The target is a putative pre-16S rRNA nuclease from a Planctomycetota bacterium.

Target sequence: MKGRVLGIDYGDKRIGLALTDPMRIIASPFRVIHRTELEADLDVLAEIIREEDVVELVMGEPRNTDGTVGPMVERVRRFAAKLVERCPLPLHWVDETYTSLEADQLLRQAHKDWRKRKAKIDMVAAQVILRSFLENS

Starting minibinder sequence: QEELIKLLDEGIEELQKFLDEVKKSGDKEIVDRLVKYFEKMYTYLALEQDDDDDEFKEKFEIFKELFTELLKFRRELRKQ

Predicted complex (target, then binder):
């Protein structure tokens, strides 16, 4: 029995989300959370996890293009630790060094209006993260 | 609106045709190319999904089911 996986693209202002189907065949863009405060953000995620019957988590680990770990990774890992504490599910990491570039390329072919692209890029980035996880599993 | 429905109709027809062809041939390289192409179309359509348009919603689900079948087929080929 599989179950839905939630893909998470963490950012300082927004969190992009993507979901799989229960059989983990297809990854779909899902939602963008506009961040407010840590506990409120965690509340929103916990509710989504419950409502969508999520059983596993995947997060992107942003590394510098040279493979080194930057300050953003520390913030992402701290958020992930709090999320798992709140929602004790397996959490997997995917290297997202080039995920935003790939997401932007997908969006440029789909949307020519840059305002629509900016609003949607975070959930497409989460979709790319989730697709990478599914392809390497 | 009218343009999105036309894209859906064309996408469904193309995806069904290519899915039938690759199931016969089993060509892994062609399947990978098709997945990349139809993922772009799926992402565009998923972002444009309009819950208030019953025709769009119905056809998008058909497209999604076909794309899911292509992905399942690729998964089976990779087991070999």
């Amino acid at each position: 029995m599989k179950g839905r996986v939630l893909g998470i693209d963490y950012g300082d202002k927004r969190i992009g989300l993507a979901l799989t189907d229960p059989m983990r065949i297809i990854a779909s863009p899902f939602r963008v959370i506009h961040r407010t405060e840590l506990e409120a953000d965690l509340d929103v995620l916990a509710e989504i996890i419950r409502e969508e019957d999520v059983v596993e988590l995947v997060m992107g680990e942003p590394r510098n293009t040279d493979g080194t770990v930057g300050p953003m990774v520390e913030r992402v890992r701290r958020f992930a630790a709090k999320l798992v504490e709140r929602c004790p599910l397996p959490l997997h990491w995917v290297d997202e060094t080039y995920t935003s570039l790939e997401a932007d390329q997908l969006l440029r072919q789909a949307h020519k209006d840059w305002r629509k692209r900016k609003a949607k890029i975070d959930m497409v980035a989460a979709q790319v993260i989730l697709r990478s996880f599914l392809e390497n599993s | 609106q009218e343009e999105l429905i036309k894209l859906l109709d064309e996408g469904i027809e193309e995806l069904q045709k290519f899915l039938d062809e690759v199931k016969k041939s089993g060509d892994k390289e062609i399947v990978d190319r098709l997945v990349k192409y139809f993922e772009k179309m799926y992402t565009y359509l998923a972002l444009e999904q309009d819950d208030d348009d019953d025709e769009f919603k119905e056809k998008f689900e058909i497209f999604k089911e076909l794309f899911t079948e292509l992905l399942k087929f690729r998964r089976e080929l990779r087991k070999q």

All structures and binding outcomes here are predictions from computer-modelled interfaces, not measurements.

## Step 1: T68A

T68, on binder helix 3, rests against target I25. Would T68A be a gain or a loss for binding?

Prediction: A gain, and T68A is carried forward. A68 touches target I26 instead, while binder T43 picks up target L106 and A110. A small, nonpolar side chain may settle more easily against the target's hydrophobic isoleucine pair.

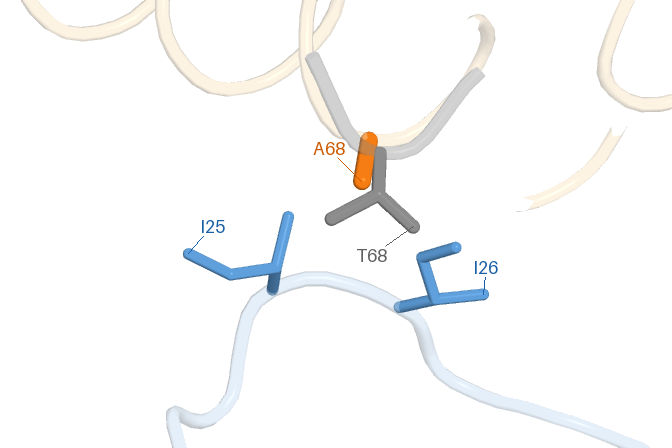
T68A beside target I25 and I26, with the old side chain gray, the new one orange and target residues blue. The close-ups each come from a single predicted structure, whose polar contacts are dashed; the text goes by what most predictions agree on, which may be fewer bonds.

## Step 2: E48R

E48, on binder helix 2, touches target H111. Is the E48R variant at least as good as the best design so far?

Prediction: No, it falls far short. R48 hydrogen-bonds to the backbone of target A110, but several packing contacts along helix 2 disappear. Positive charge probably sits poorly near target R117 and K120.

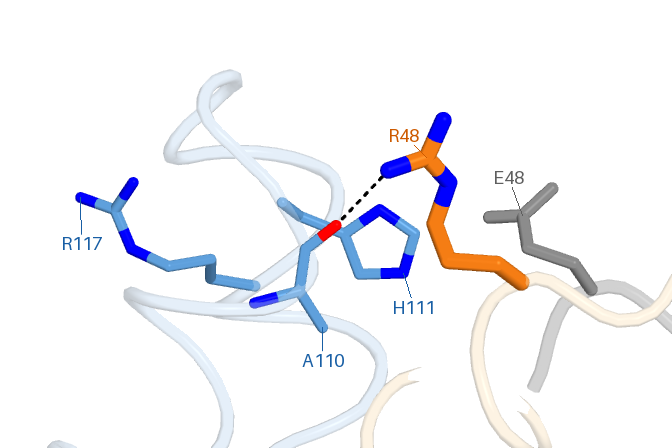
E48R with target A110, H111 and R117.

## Step 3: L47T

L47, on binder helix 2, nestles among target P29, K120, M123 and V124, with a backbone hydrogen bond to K120. How would you describe the impact of L47T on binding?

Prediction: Strongly negative, most likely. No reliable bound arrangement emerges. Threonine is presumably too short and polar to fill this largely hydrophobic site.

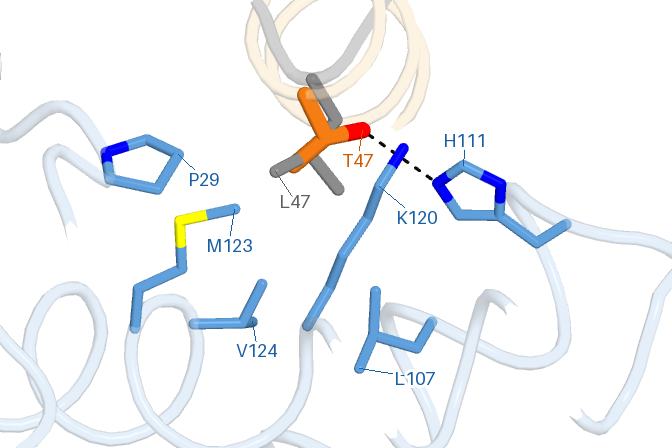
L47T with target P29, K120, M123 and V124.

## Step 4: E39K

E39, on binder helix 2, forms a salt bridge with target R131. Would E39K be a gain or a loss?

Prediction: A large loss. The binder can no longer be placed with confidence, plausibly because lysine turns attraction to R131 into repulsion.

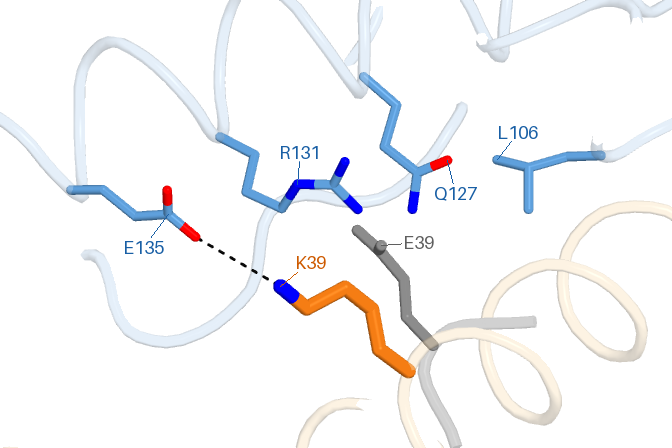
E39K with target Q127, R131 and E135.

## Step 5: Y44D

Y44, on binder helix 2, lies against target A110 and H111. You need a binder at least as good as the best design so far. Does Y44D clear that bar?

Prediction: No, it misses by a wide margin. How the variant docks is uncertain. Aspartate may be too short to cover A110, and its charge costly to bury there.

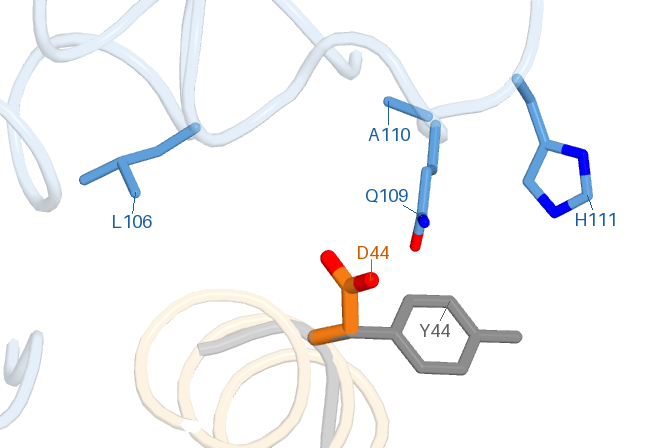
Y44D with target Q109, A110 and H111.

## Step 6: K72L

K72, on binder helix 3, leans on target I25. What impact would K72L have on binding?

Prediction: Negligible, most likely, so K72 stays. Leucine also touches I25, suggesting that lysine's hydrocarbon stem already supplies the useful packing.

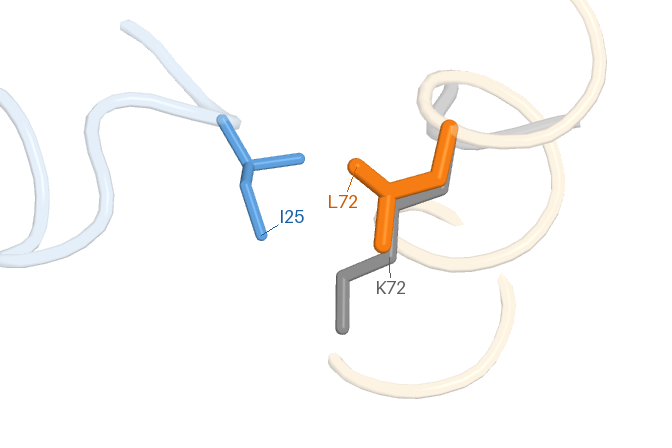
K72L beside target I25.

## Step 7: L47P

Binder L47 fills the site lined by target P29, K120, M123 and V124. Would L47P be a gain or a loss?

Prediction: A large loss, with no dependable model of the complex. Like threonine, proline lacks leucine's reach, and it may also distort helix 2.

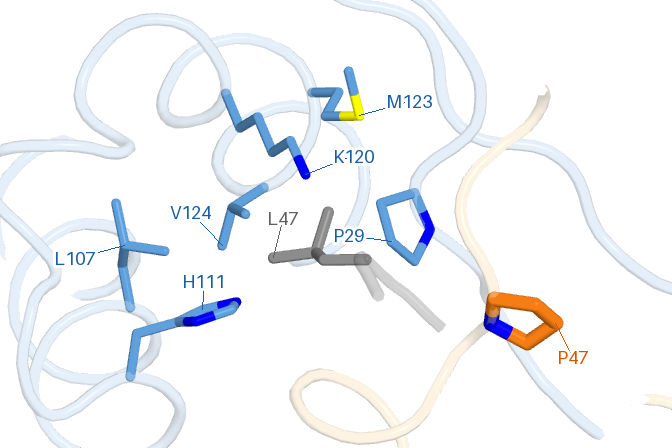
L47P, laid onto the earlier design's pose, with target P29, K120, M123 and V124.

## Step 8: Y42D, K64F, F67K and R74K

Binder Y42, on helix 2, touches target I26 and hydrogen-bonds to target S28. On helix 3, K64 and F67 also meet I26, and R74 forms a salt bridge with target E135. Does a variant with Y42D, K64F, F67K and R74K at least match the best design so far?

Prediction: No, it falls far short, and its placement is unclear. Swapping the rings at 42 and 67 for charges beside hydrophobic I26 is a plausible cause, but no single replacement can be blamed.

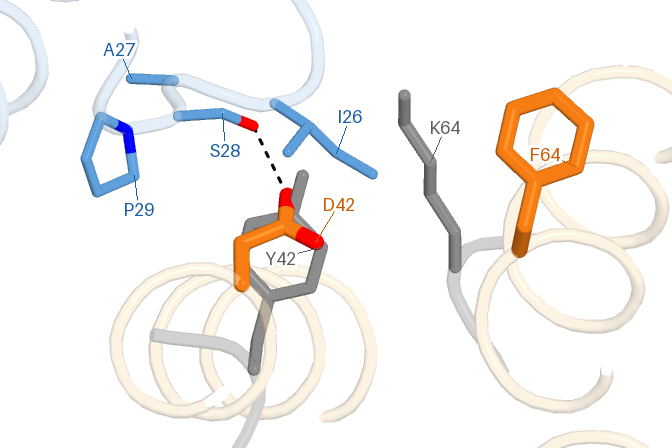
Y42D and K64F with target I26, A27, S28 and P29.

## Step 9: Y44Q, K72R, R74N and R75W

Binder Y44 touches target A110 and H111, and binder R74 pairs with target E135. Binder K72 and R75 meet target I25, with R75 also hydrogen-bonding to the backbone of target R24. How would you describe the combined impact of Y44Q, K72R, R74N and R75W?

Prediction: Negative, most likely. Q44 keeps A110 and R72 keeps I25, but N74 has no lasting partner and W75 only grazes target L134. The missing salt bridge and hydrogen bond may both contribute, though the effects cannot be separated.

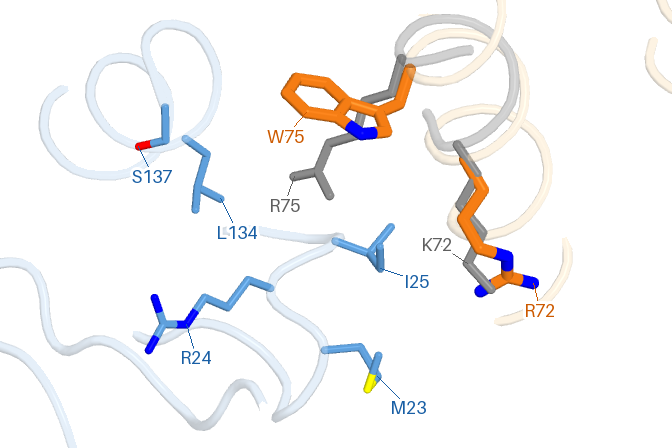
R75W and K72R with target R24, I25 and L134.

## Step 10: F67L

Binder F67 presses against target I26. Would F67L be a gain or a loss?

Prediction: Neither one, so F67 stays. Leucine keeps the I26 contact, suggesting that hydrophobic bulk is enough here without an aromatic ring.

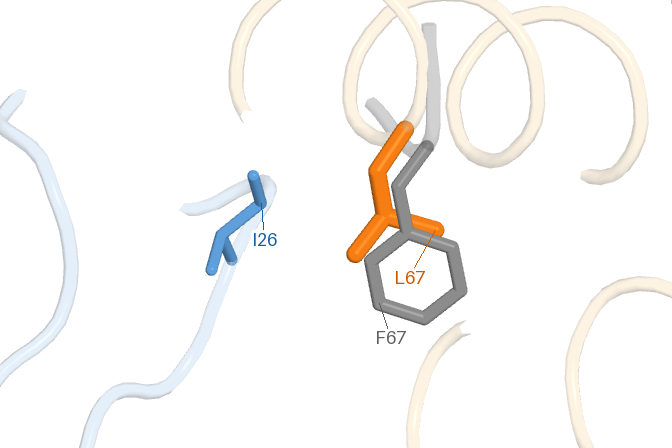
F67L beside target I26.

## Step 11: E48Y

Binder E48 sits against target H111. Does E48Y clear the bar set by the best design so far?

Prediction: No, it falls short. Y48 touches H111 and hydrogen-bonds to target R117, but binder T43 and F67 lose packing contacts. As with E48R, giving up negative charge near basic target residues may cost more than the new contacts return.

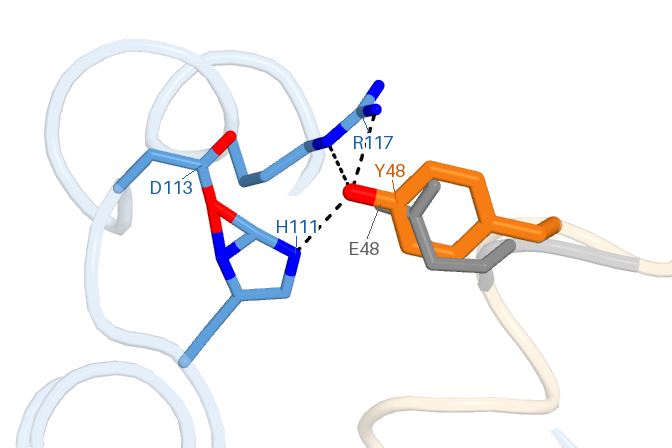
E48Y with target H111, D113 and R117.

## Step 12: E39Y

Binder E39 pairs with the charge of target R131. How would you describe the impact of E39Y?

Prediction: Positive, most likely, and E39Y joins T68A in the best design so far. Y39 lies against R131 and hydrogen-bonds to the backbone of target A27. These contacts seem to outweigh the salt bridge, without the repulsion expected from lysine.

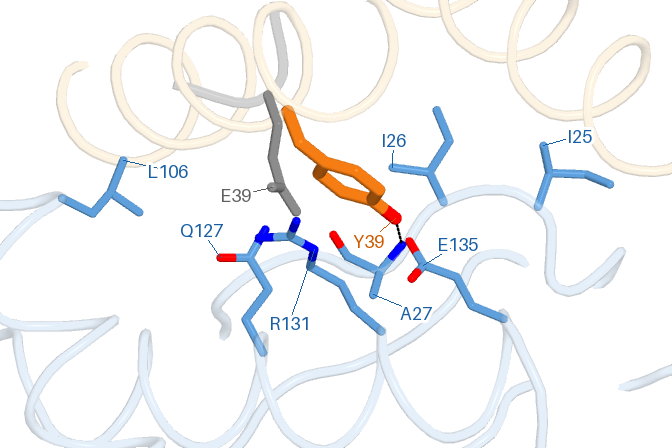
E39Y with target I26, A27, Q127 and R131.

## Step 13: K36D

K36, on binder helix 2, has no consistent contact with the target. Would K36D be a gain or a loss?

Prediction: Neither one, and the best design so far is unchanged. D36 does form a salt bridge with target R131, but competition from water may leave it worth little.

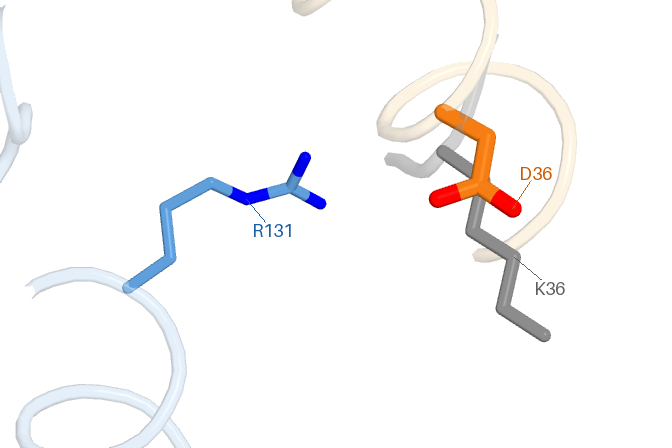
K36D beside target R131.

## Step 14: V35A, K40N, Y44V and A68L

Binder V35 has no regular target partner, while binder K40, Y44 and A68 touch target L106, A110 and I26, respectively. Is a variant with V35A, K40N, Y44V and A68L at least as good as the best design so far?

Prediction: No, it falls short. All three contacts persist, and L68 adds target I25, so the contacts do not explain the decline or single out a cause.

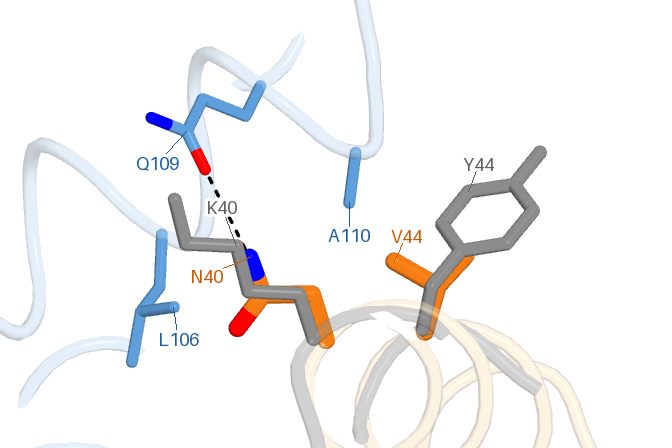
K40N and Y44V with target L106, Q109 and A110.

## Step 15: F67W, A68L, L71D and R75H

Binder F67, A68 and L71 cover target I26, with L71 also reaching target I25. Binder R75 hydrogen-bonds to the backbone of target R24. What impact would F67W, A68L, L71D and R75H have together?

Prediction: Strongly negative, most likely. The modelled binder finds no convincing position. A charge at 71 against the isoleucines, crowding at 67 and 68, or a lost hydrogen bond at 75 could each contribute.

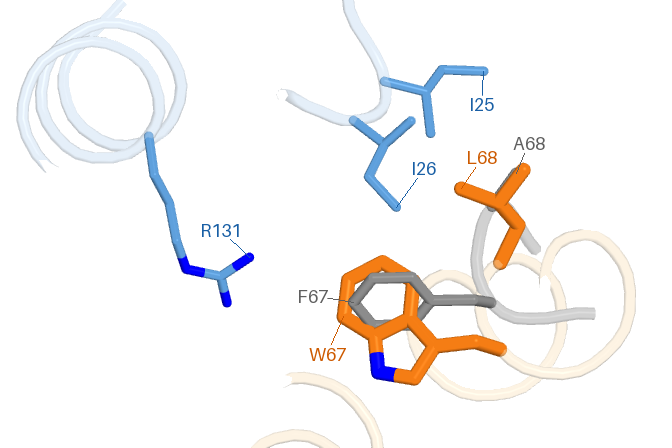
A68L and F67W with target I25, I26 and R131.

## Step 16: K36D, Y44R, K64H and L71I

On the binder, K36 lacks a stable target partner, Y44 touches target A110, K64 just brushes target I26, and L71 spans target I25 and I26. Would K36D, Y44R, K64H and L71I together be a gain or a loss?

Prediction: A gain, and all four are kept. D36 forms a salt bridge with target R131, H64 rests against I26, and I71 retains I25. R44 keeps A110 despite the nearby positive charge of target R117. K36D alone makes little difference, so the benefit probably involves the other replacements or their combination.

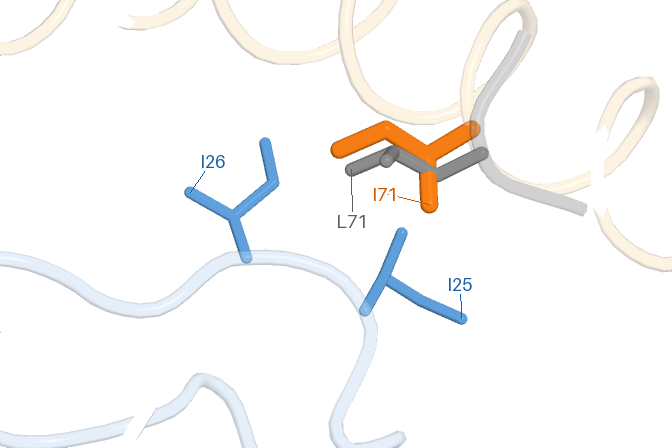
L71I beside target I25 and I26.

## What this target wants from a binder

The best design overall carries K36D, E39Y, Y44R, K64H, T68A and L71I, and is predicted to bind far better than the starting design.

Final sequence: QEELIKLLDEGIEELQKFLDEVKKSGDKEIVDRLVDYFYKMYTRLALEQDDDDDEFKEKFEIFHELFAELIKFRRELRKQ

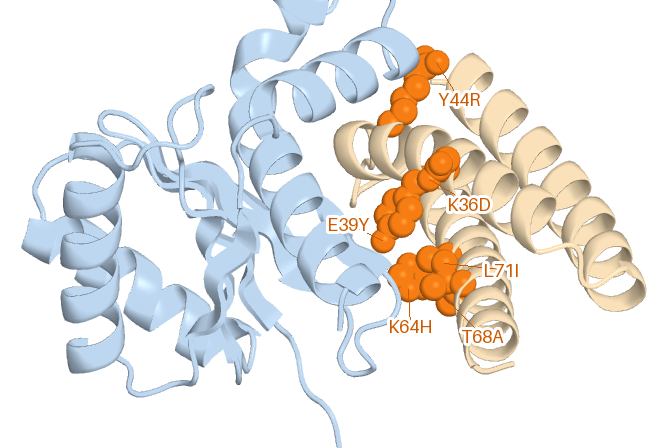
The whole final complex, with the target pale blue, the binder pale orange and side chains that differ from the start as orange spheres.

On binder helix 2, the predictions favor leucine at 47 for the site around target P29 and M123, tyrosine at 39 between target A27 and R131, and glutamate at 48 near target R117. Binder Y42 and T43 supply modelled hydrogen bonds to target S28 and Q127, though neither is tested alone. Position 44 appears to suit a long side chain, tyrosine or arginine, over target A110.

On helix 3, the predictions favor nonpolar surface against target I25 and I26: alanine at 68, phenylalanine or leucine at 67, and leucine or isoleucine at 71. Position 72 accepts lysine or leucine. Every improved design keeps R74 and R75, which reach target E135 and the backbone of target R24.

The predictions argue against threonine or proline at binder position 47, lysine at 39, aspartate at 44, and arginine or tyrosine at 48. Charges at 42, 67 and 71 also look unfavorable, although that evidence comes only from combined replacements.